Interviewer: What is the target, and where does the binder sit?

Designer: It is a MioC family flavoprotein from Gammaproteobacteria. A 94-residue helical minibinder lies across several of its loops and the neighbouring helices. Every structure and outcome here comes from prediction, with no binding measured.

Interviewer: The target sequence is MADITLISGSTLGGAEYVAEHLAEKLEEAGFSTETLHGPLLEDLTPNGLWLLISSTHGAGDIPDNLQPFYDDLQEKQPDLSGVRFGAIGIGSREYDTFCGAIDKLDALLLSCGAKQIGETLKINILEHDIPEDPAEEWTGSWINLIK

The starting binder is MKLEEYIKGLSEEEAIKLFYENFKEFVKAAEEYKELFEEGKDPERAKELLRETYLAYRAMMIVLKEHIKDPNSELGKELKSKINEFLKKFAPNA

Modelled complex:
């Protein structure tokens, strides 16, 4: 089992690109990683350390390729008390519900017993053409919180 | 050399050409991705297409950032309109 499982979803591929970038940086820092793009809940072991990266679809909605994961969590309510997680949202402040997808994912994971490590990073694409840059900076700090 | 540095070094004419080349790739990759995703086919190819979609989009955004001083100019509006018209149909709030 990898030290960190990265779970990503987006409409345009931005979260997946960020996840691949962060996986490289985490491995350079000595962690083994597994990167999953739009996984099903059954693809995950309900323990360990997760890093979620999600863009927002529409006005706060979960991206289509991550919707099945979200729906399974909601329906099955698995025991995730063995899971610690970090969270990164990618969105636009043009909408009232800035990064609403990651907020929904955070709340759902917490309701299943998971424990959040650090605070959710919310990346505004109006300020960051290159979202992996602020994500990488945040990850450098997040590493210190997980060990 | 990072893509941003490469694009910054282009003439405006070269950058606009690059924008339209990437727009074509963006549309092609995004439409093929959506077809495969909706049909549940070939997940490894769908992942490649989603990555290609984002890279083309990212290149266009860098062109706008580095070469379009006034986003409200006729040129700025034209380039943004190309992206926005497609996004309305493909991913209305991506």

What touches what?

Designer: Binder F26, L50, Y57, L87 and F90 gather around target L12. Binder R51, Y54 and L55 meet target Y17, while binder R51 and R58 form salt bridges with target E20 and E132, respectively. This design is our first baseline, the best so far against which a trial is compared.

Interviewer: The first trial changes F to W at position 26, R to L at 58 and A to H at 91. Does it retain less affinity?

Designer: No, predicted affinity is about the same, so the baseline stays. Binder L58 gives up target I130 and E132 for Y17 as the pose shifts. New hydrogen bonds may compensate, including binder W26 to the target's L12 backbone and binder H91 to target Y95.

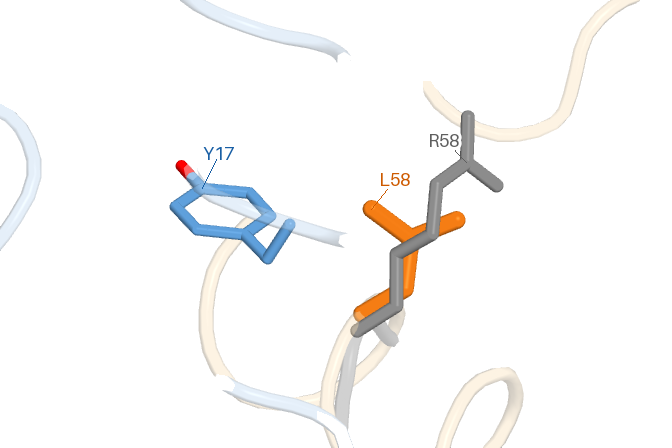
R to L at position 58 near target Y17, with the old binder laid onto the new pose, the old side chain gray, the new orange and target residues blue. Throughout, dashed lines are the polar contacts of just the one model drawn; only those that persist from model to model count as bonds in the text.

Interviewer: Take R to V at position 58, I to P at 62, F to W at 90 and A to K at 94. Stronger, weaker or unchanged?

Designer: Far weaker in the prediction, with no reliable pose. In the baseline, binder R58 and I62 touch target I130, and binder F90 touches target L12. Proline may disrupt the binder's third helix, though its effect isn't isolated.

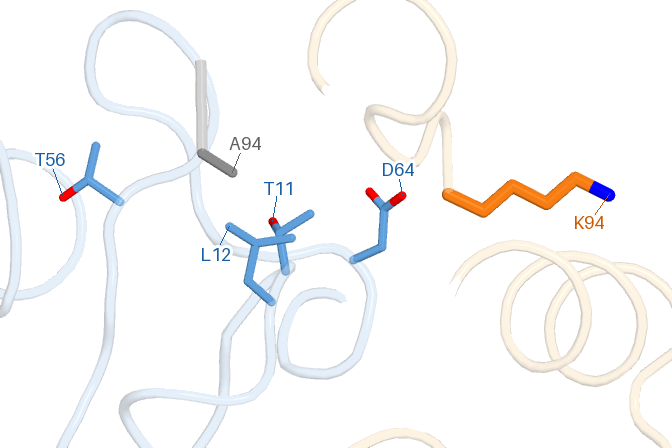
A to K at position 94, overlaid on the earlier pose near target T11, L12 and D64.

Interviewer: Would L to M at position 50, Y to L at 54, Y to W at 57 and R to I at 58 make the binder better?

Designer: Probably not; it looks far worse and cannot be placed with confidence. The original side chains cover target L12, G13, G14, Y17 and I130, so replacing them together plausibly spoils the fit of a whole helix face.

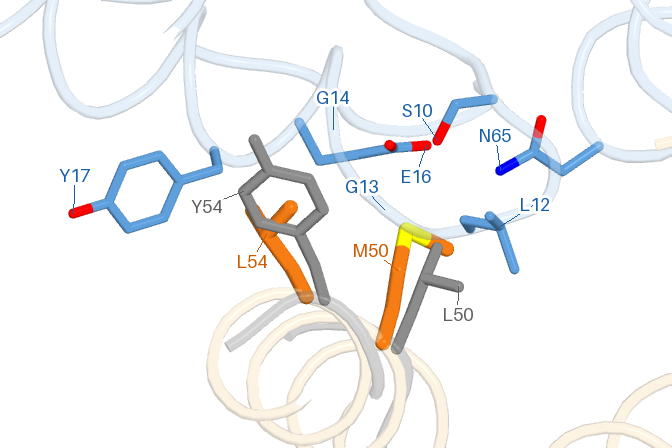
Y to L at position 54 and L to M at 50, overlaid on the earlier pose near target L12, G13 and Y17.

Interviewer: What do L to Q at position 50 and A to Q at 94 do to the interaction?

Designer: They are predicted to tighten it greatly, and both enter the baseline. Binder Q50 keeps contact with target G13 and trades packing against L12 for a hydrogen bond to the S10 backbone. An amide may suit that loop because it can bond where leucine cannot. Binder Q94 only grazes target T11 and T56, but could share the credit.

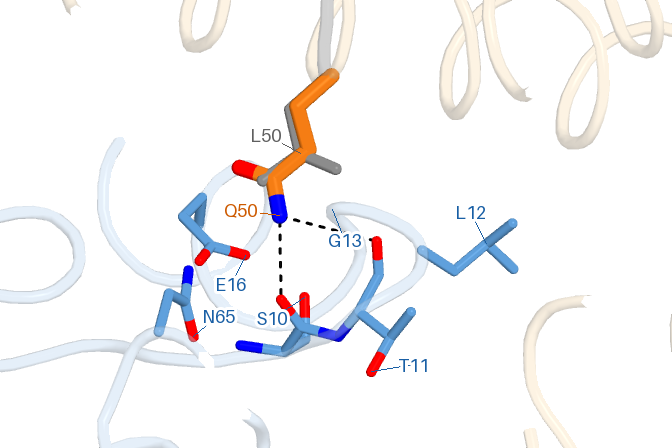
L to Q at position 50 beside target S10, L12 and G13.

Interviewer: Is affinity lower with A to H at position 30, K to L at 47, R to F at 51 and N to G at 93?

Designer: No, predicted affinity is higher, and all four carry forward. Binder F51 replaces a salt bridge to target E20 with packing along E16, Y17 and E20. Binder L47 rests on target E16 and H37, where lysine only brushed H37. Hydrophobic groups may fit here because even glutamates offer carbon stems to lie against.

The pose also shifts: binder K34 pairs with target D64, and binder Q50 moves its hydrogen bond to target E16.

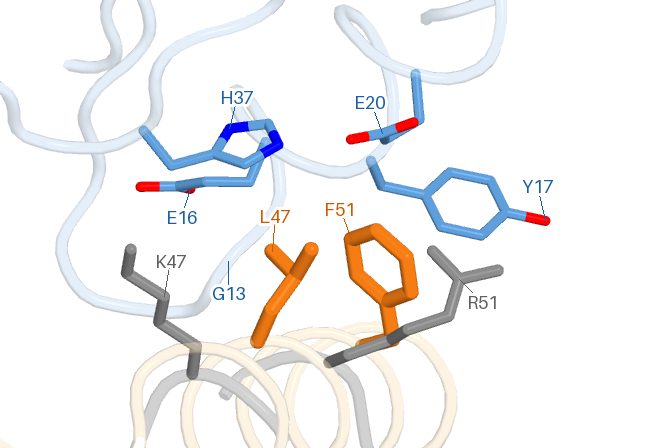
R to F at position 51 and K to L at 47 beside target E16, Y17, E20 and H37.

Interviewer: How would you class Y to D at position 33, Y to N at 54, A to L at 91 and Q to H at 94?

Designer: As a much weaker predicted binder, without a dependable pose. Binder Y54 normally covers target G13, G14, Y17 and P131, a surface asparagine is probably too small to span. The other three positions have little or no contact beforehand.

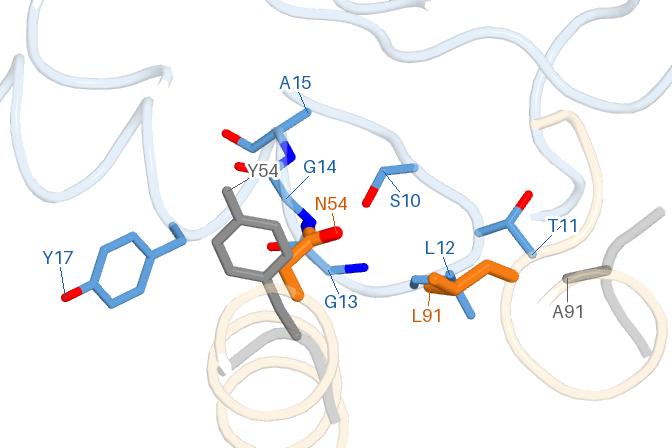
Y to N at position 54 and A to L at 91, overlaid on the earlier pose near target L12, G13 and Y17.

Interviewer: Would F to L at position 51, G to L at 93 and Q to H at 94 help?

Designer: Probably not; the design looks worse. Binder L51 keeps target E16 and Y17 but no longer reaches E20. Losing the broad ring may outweigh the new packing of binder H94 against target A59 and Y95.

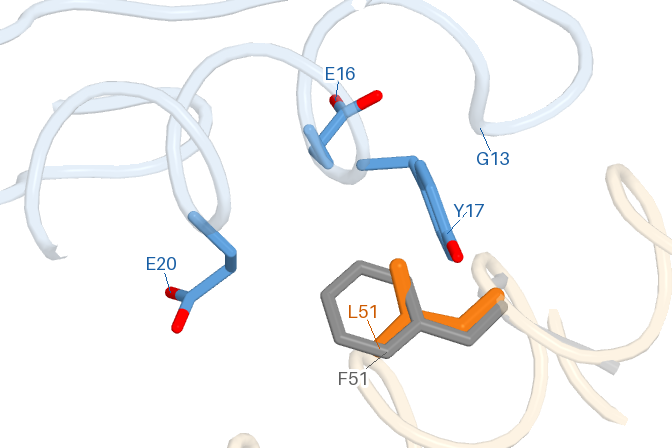
F to L at position 51 beside target E16, Y17 and E20.

Interviewer: Say what happens with K to R at position 2, F to H at 51, R to V at 58 and P to L at 92.

Designer: The modelled interaction loosens sharply, leaving the pose uncertain. Histidine makes binder position 51 more polar, and valine cannot reproduce binder R58's salt bridge to target E132 or its hydrogen bond to the D129 backbone. Binder P92, which rests on target H57, is replaced too. Any of these could contribute.

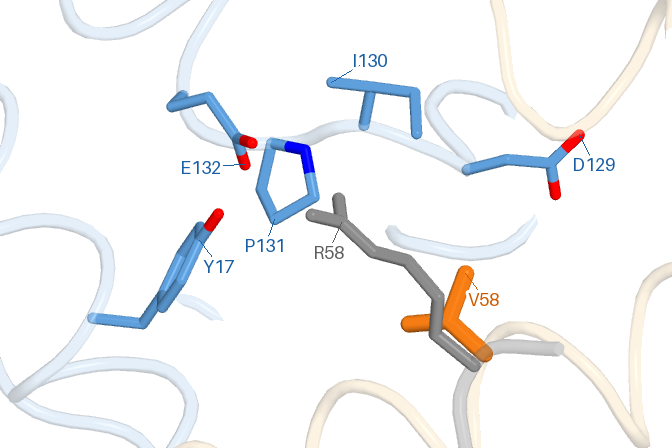
R to V at position 58, overlaid on the earlier pose near target D129, I130 and E132.

Interviewer: Does the binder retain less affinity with K to E at position 24, F to R at 51 and Y to F at 54?

Designer: Yes, far less is predicted. Binder R51 touches target Y17 but loses E16 and E20. Binder F54 keeps tyrosine's contacts, and position 24 has no steady contact either way. That points toward position 51, without clearing the missing hydroxyl.

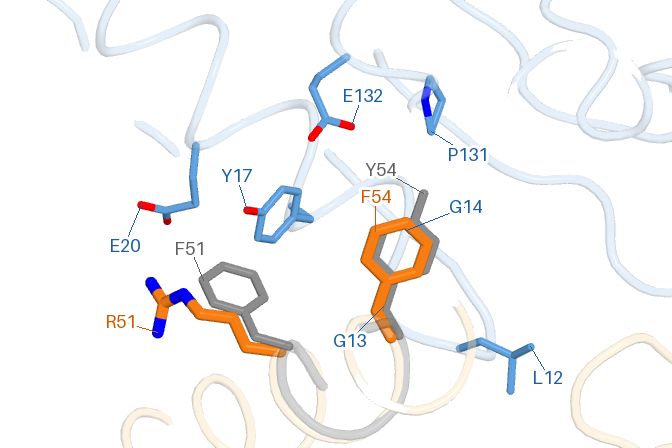
Y to F at position 54 and F to R at 51 beside target G13, Y17 and E20.

Interviewer: Stronger, weaker or unchanged: Q to H at position 50, L to H at 55 and Y to F at 57?

Designer: Weaker, by prediction. Binder H50 exchanges target E16 for hydrogen bonds to the backbone of S10, T11 and G13. However, binder H55 loses target Y17, and binder F57 leaves target L12 for I125 and L126. The added bonds apparently don't repay the losses.

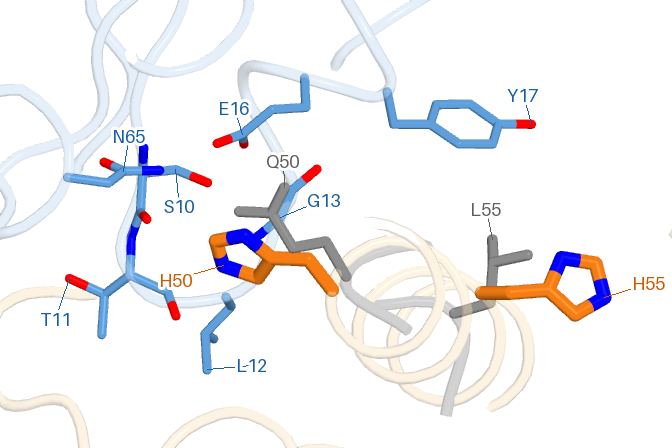
Q to H at position 50 and L to H at 55 beside target S10, T11, G13 and Y17.

Interviewer: Would K to R at position 2, L to V at 3 and K to R at 80 improve it?

Designer: Probably, yes; it is predicted to be better and becomes the baseline. Binder R2 forms a salt bridge with target D133, where lysine had no steady partner, perhaps thanks to arginine's reach. Binder V3 skims target I130 and binder R80 makes no lasting contact, so the bridge is the likeliest explanation, though not isolated.

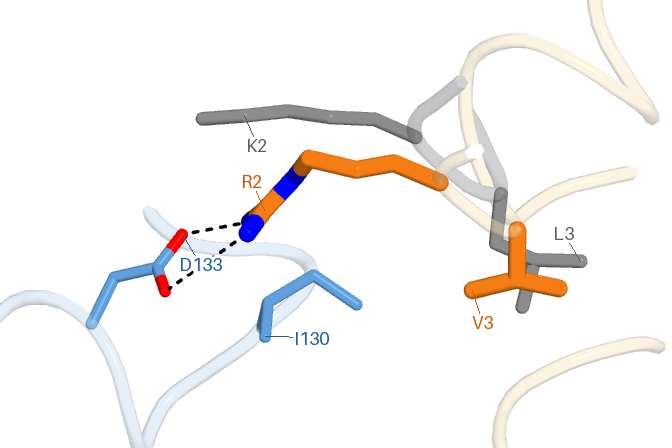
K to R at position 2 and L to V at 3 beside target I130 and D133.

Interviewer: What is the effect of F to E at position 26, F to Y at 51 and L to F at 55?

Designer: The predicted interaction loosens greatly, and no clear pose emerges. Binder E26 puts a charge where phenylalanine met the hydrophobic target L12, which is probably costly. Larger groups at binder positions 51 and 55 might also crowd target Y17.

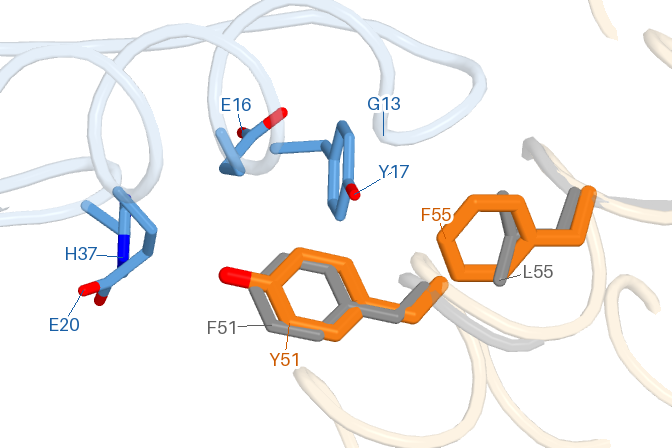
F to Y at position 51 and L to F at 55 beside target E16, Y17 and E20.

Interviewer: Is affinity lost with E to V at position 4, Q to H at 50, T to V at 53 and Y to I at 54?

Designer: Yes, a large loss is predicted, with no trustworthy placement. In the baseline, these residues meet target I130, E16, L12 and Y17, respectively. Branched isoleucine may be a poor substitute for the flat ring of binder Y54, but the causes can't be separated.

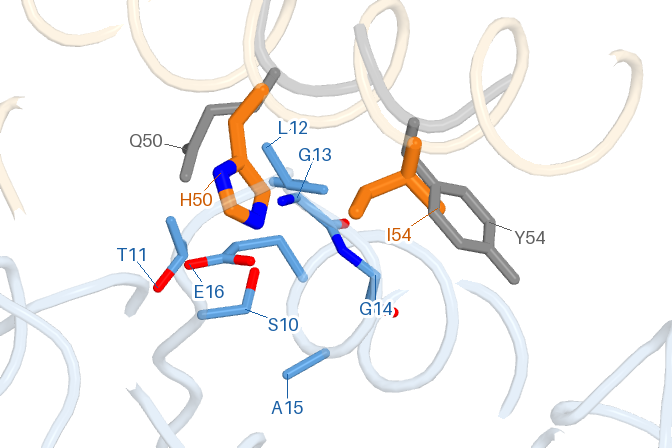
Y to I at position 54 and Q to H at 50, overlaid on the earlier pose near target L12, G13 and E16.

Interviewer: Where would you sort E to D at position 4, R to Q at 58 and M to L at 61?

Designer: Among the weaker predicted binders. Binder Q58 hydrogen-bonds to the target's D129 backbone but loses the I130 packing and E132 salt bridge. Binder D4 also sits near target D129, acid beside acid. Both suggest a poorer charge match.

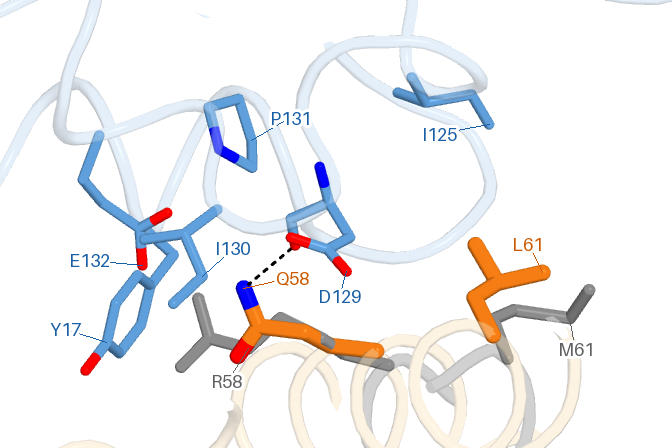
R to Q at position 58 and M to L at 61 beside target I125, D129, I130 and E132.

Interviewer: Would the binder benefit from L to A at position 47, Q to L at 50, G to N at 93 and Q to A at 94?

Designer: Probably not; it looks much worse. The short binder A47 loses target E16 and scarcely reaches H37. Binder L50 still touches target E16 but cannot hydrogen-bond through its side chain, and the bridge from binder K34 to target D64 disappears. These losses may add up.

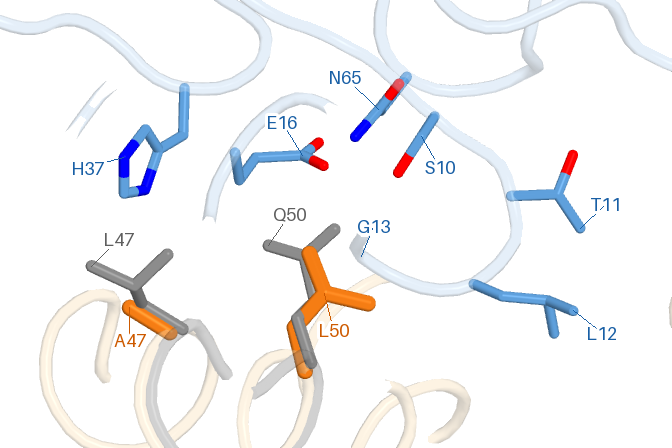
Q to L at position 50 and L to A at 47 beside target G13, E16 and H37.

Interviewer: What do Y to P at position 57 and Q to F at 94 do?

Designer: They greatly loosen the computed interaction, and the pose is unresolved. In the baseline, binder Y57 lies against target L12 and binder Q94 against target Y95. Proline removes a ring and a backbone hydrogen-bond donor, so it may damage both the packing and the helix.

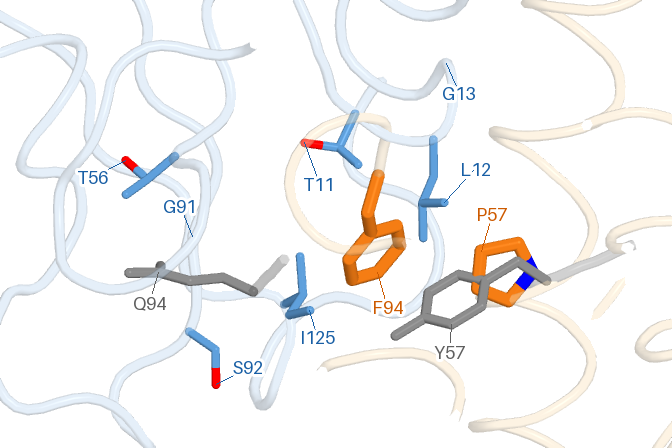
Q to F at position 94 and Y to P at 57, overlaid on the earlier pose near target L12, T56 and I125.

Interviewer: Does less affinity remain after R to K at position 2, H to A at 30, L to K at 47 and Y to F at 54?

Designer: Yes, much less is expected. Binder K2 loses the bridge to target D133, and binder K47 loses target E16 and H37. In a shifted pose, binder F54 lacks the backbone hydrogen bond to target L12. Phenylalanine kept that bond earlier, so the missing hydroxyl alone doesn't explain its loss.

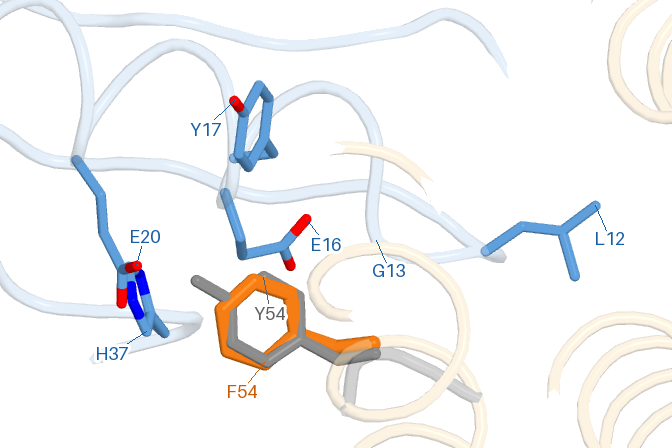
Y to F at position 54 near target L12, Y17 and H37, with the old binder laid onto the new pose.

Interviewer: Is it stronger, weaker or unchanged with R to H at position 2, Y to L at 54 and P to L at 92?

Designer: Far weaker in the prediction, with no convincing pose. Mostly neutral histidine is unlikely to keep binder R2's bridge to target D133, and leucine may not lie across target G13, G14 and Y17 as tyrosine does. Binder P92 only brushes target H57 beforehand.

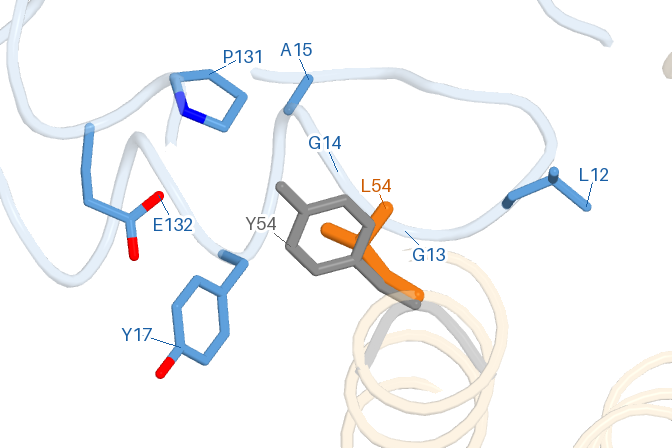
Y to L at position 54, overlaid on the earlier pose near target G13, G14 and Y17.

Interviewer: Which design is best overall?

Designer: The one from trial 11, predicted to be far better than the start, with a confident interface. It carries Q50 and Q94, then H30, L47, F51 and G93, then R2, V3 and R80.

Its sequence is MRVEEYIKGLSEEEAIKLFYENFKEFVKAHEEYKELFEEGKDPERALELQFETYLAYRAMMIVLKEHIKDPNSELGKELRSKINEFLKKFAPGQ

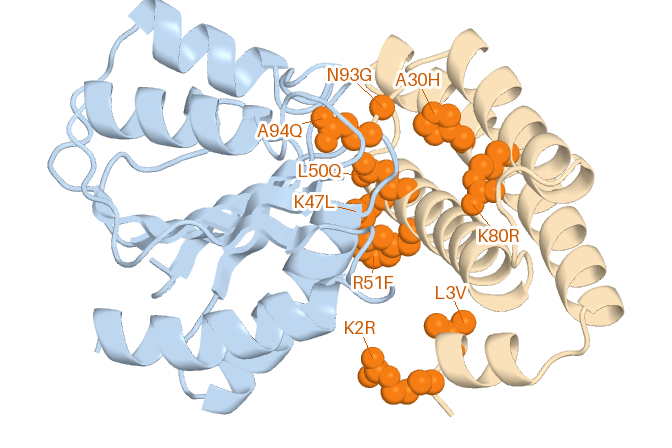
The final complex, with the target pale blue, the binder pale orange and side chains that differ from the start as orange spheres.

Interviewer: What does this target want from a binder?

Designer: The predictions favor an intact third helix carrying most of the interface, although grouped changes make each preference an inference. They favor leucine at binder position 47 and phenylalanine at 51 along target E16, with glutamine at 50 supplying a hydrogen bond. Tyrosine at binder position 54 covers target G13, G14 and Y17, and every trial replacing it fares far worse. Binder L55 adds packing against target Y17, while binder F26 and Y57 flank target L12.

Around that core, they favor positive charges: binder R2, K34 and R58 opposite target D133, D64 and E132, though one trial loses the last bridge without a net cost. They argue against proline in the third helix, charge beside target L12, and smaller or more polar side chains at binder positions 47, 51 and 54.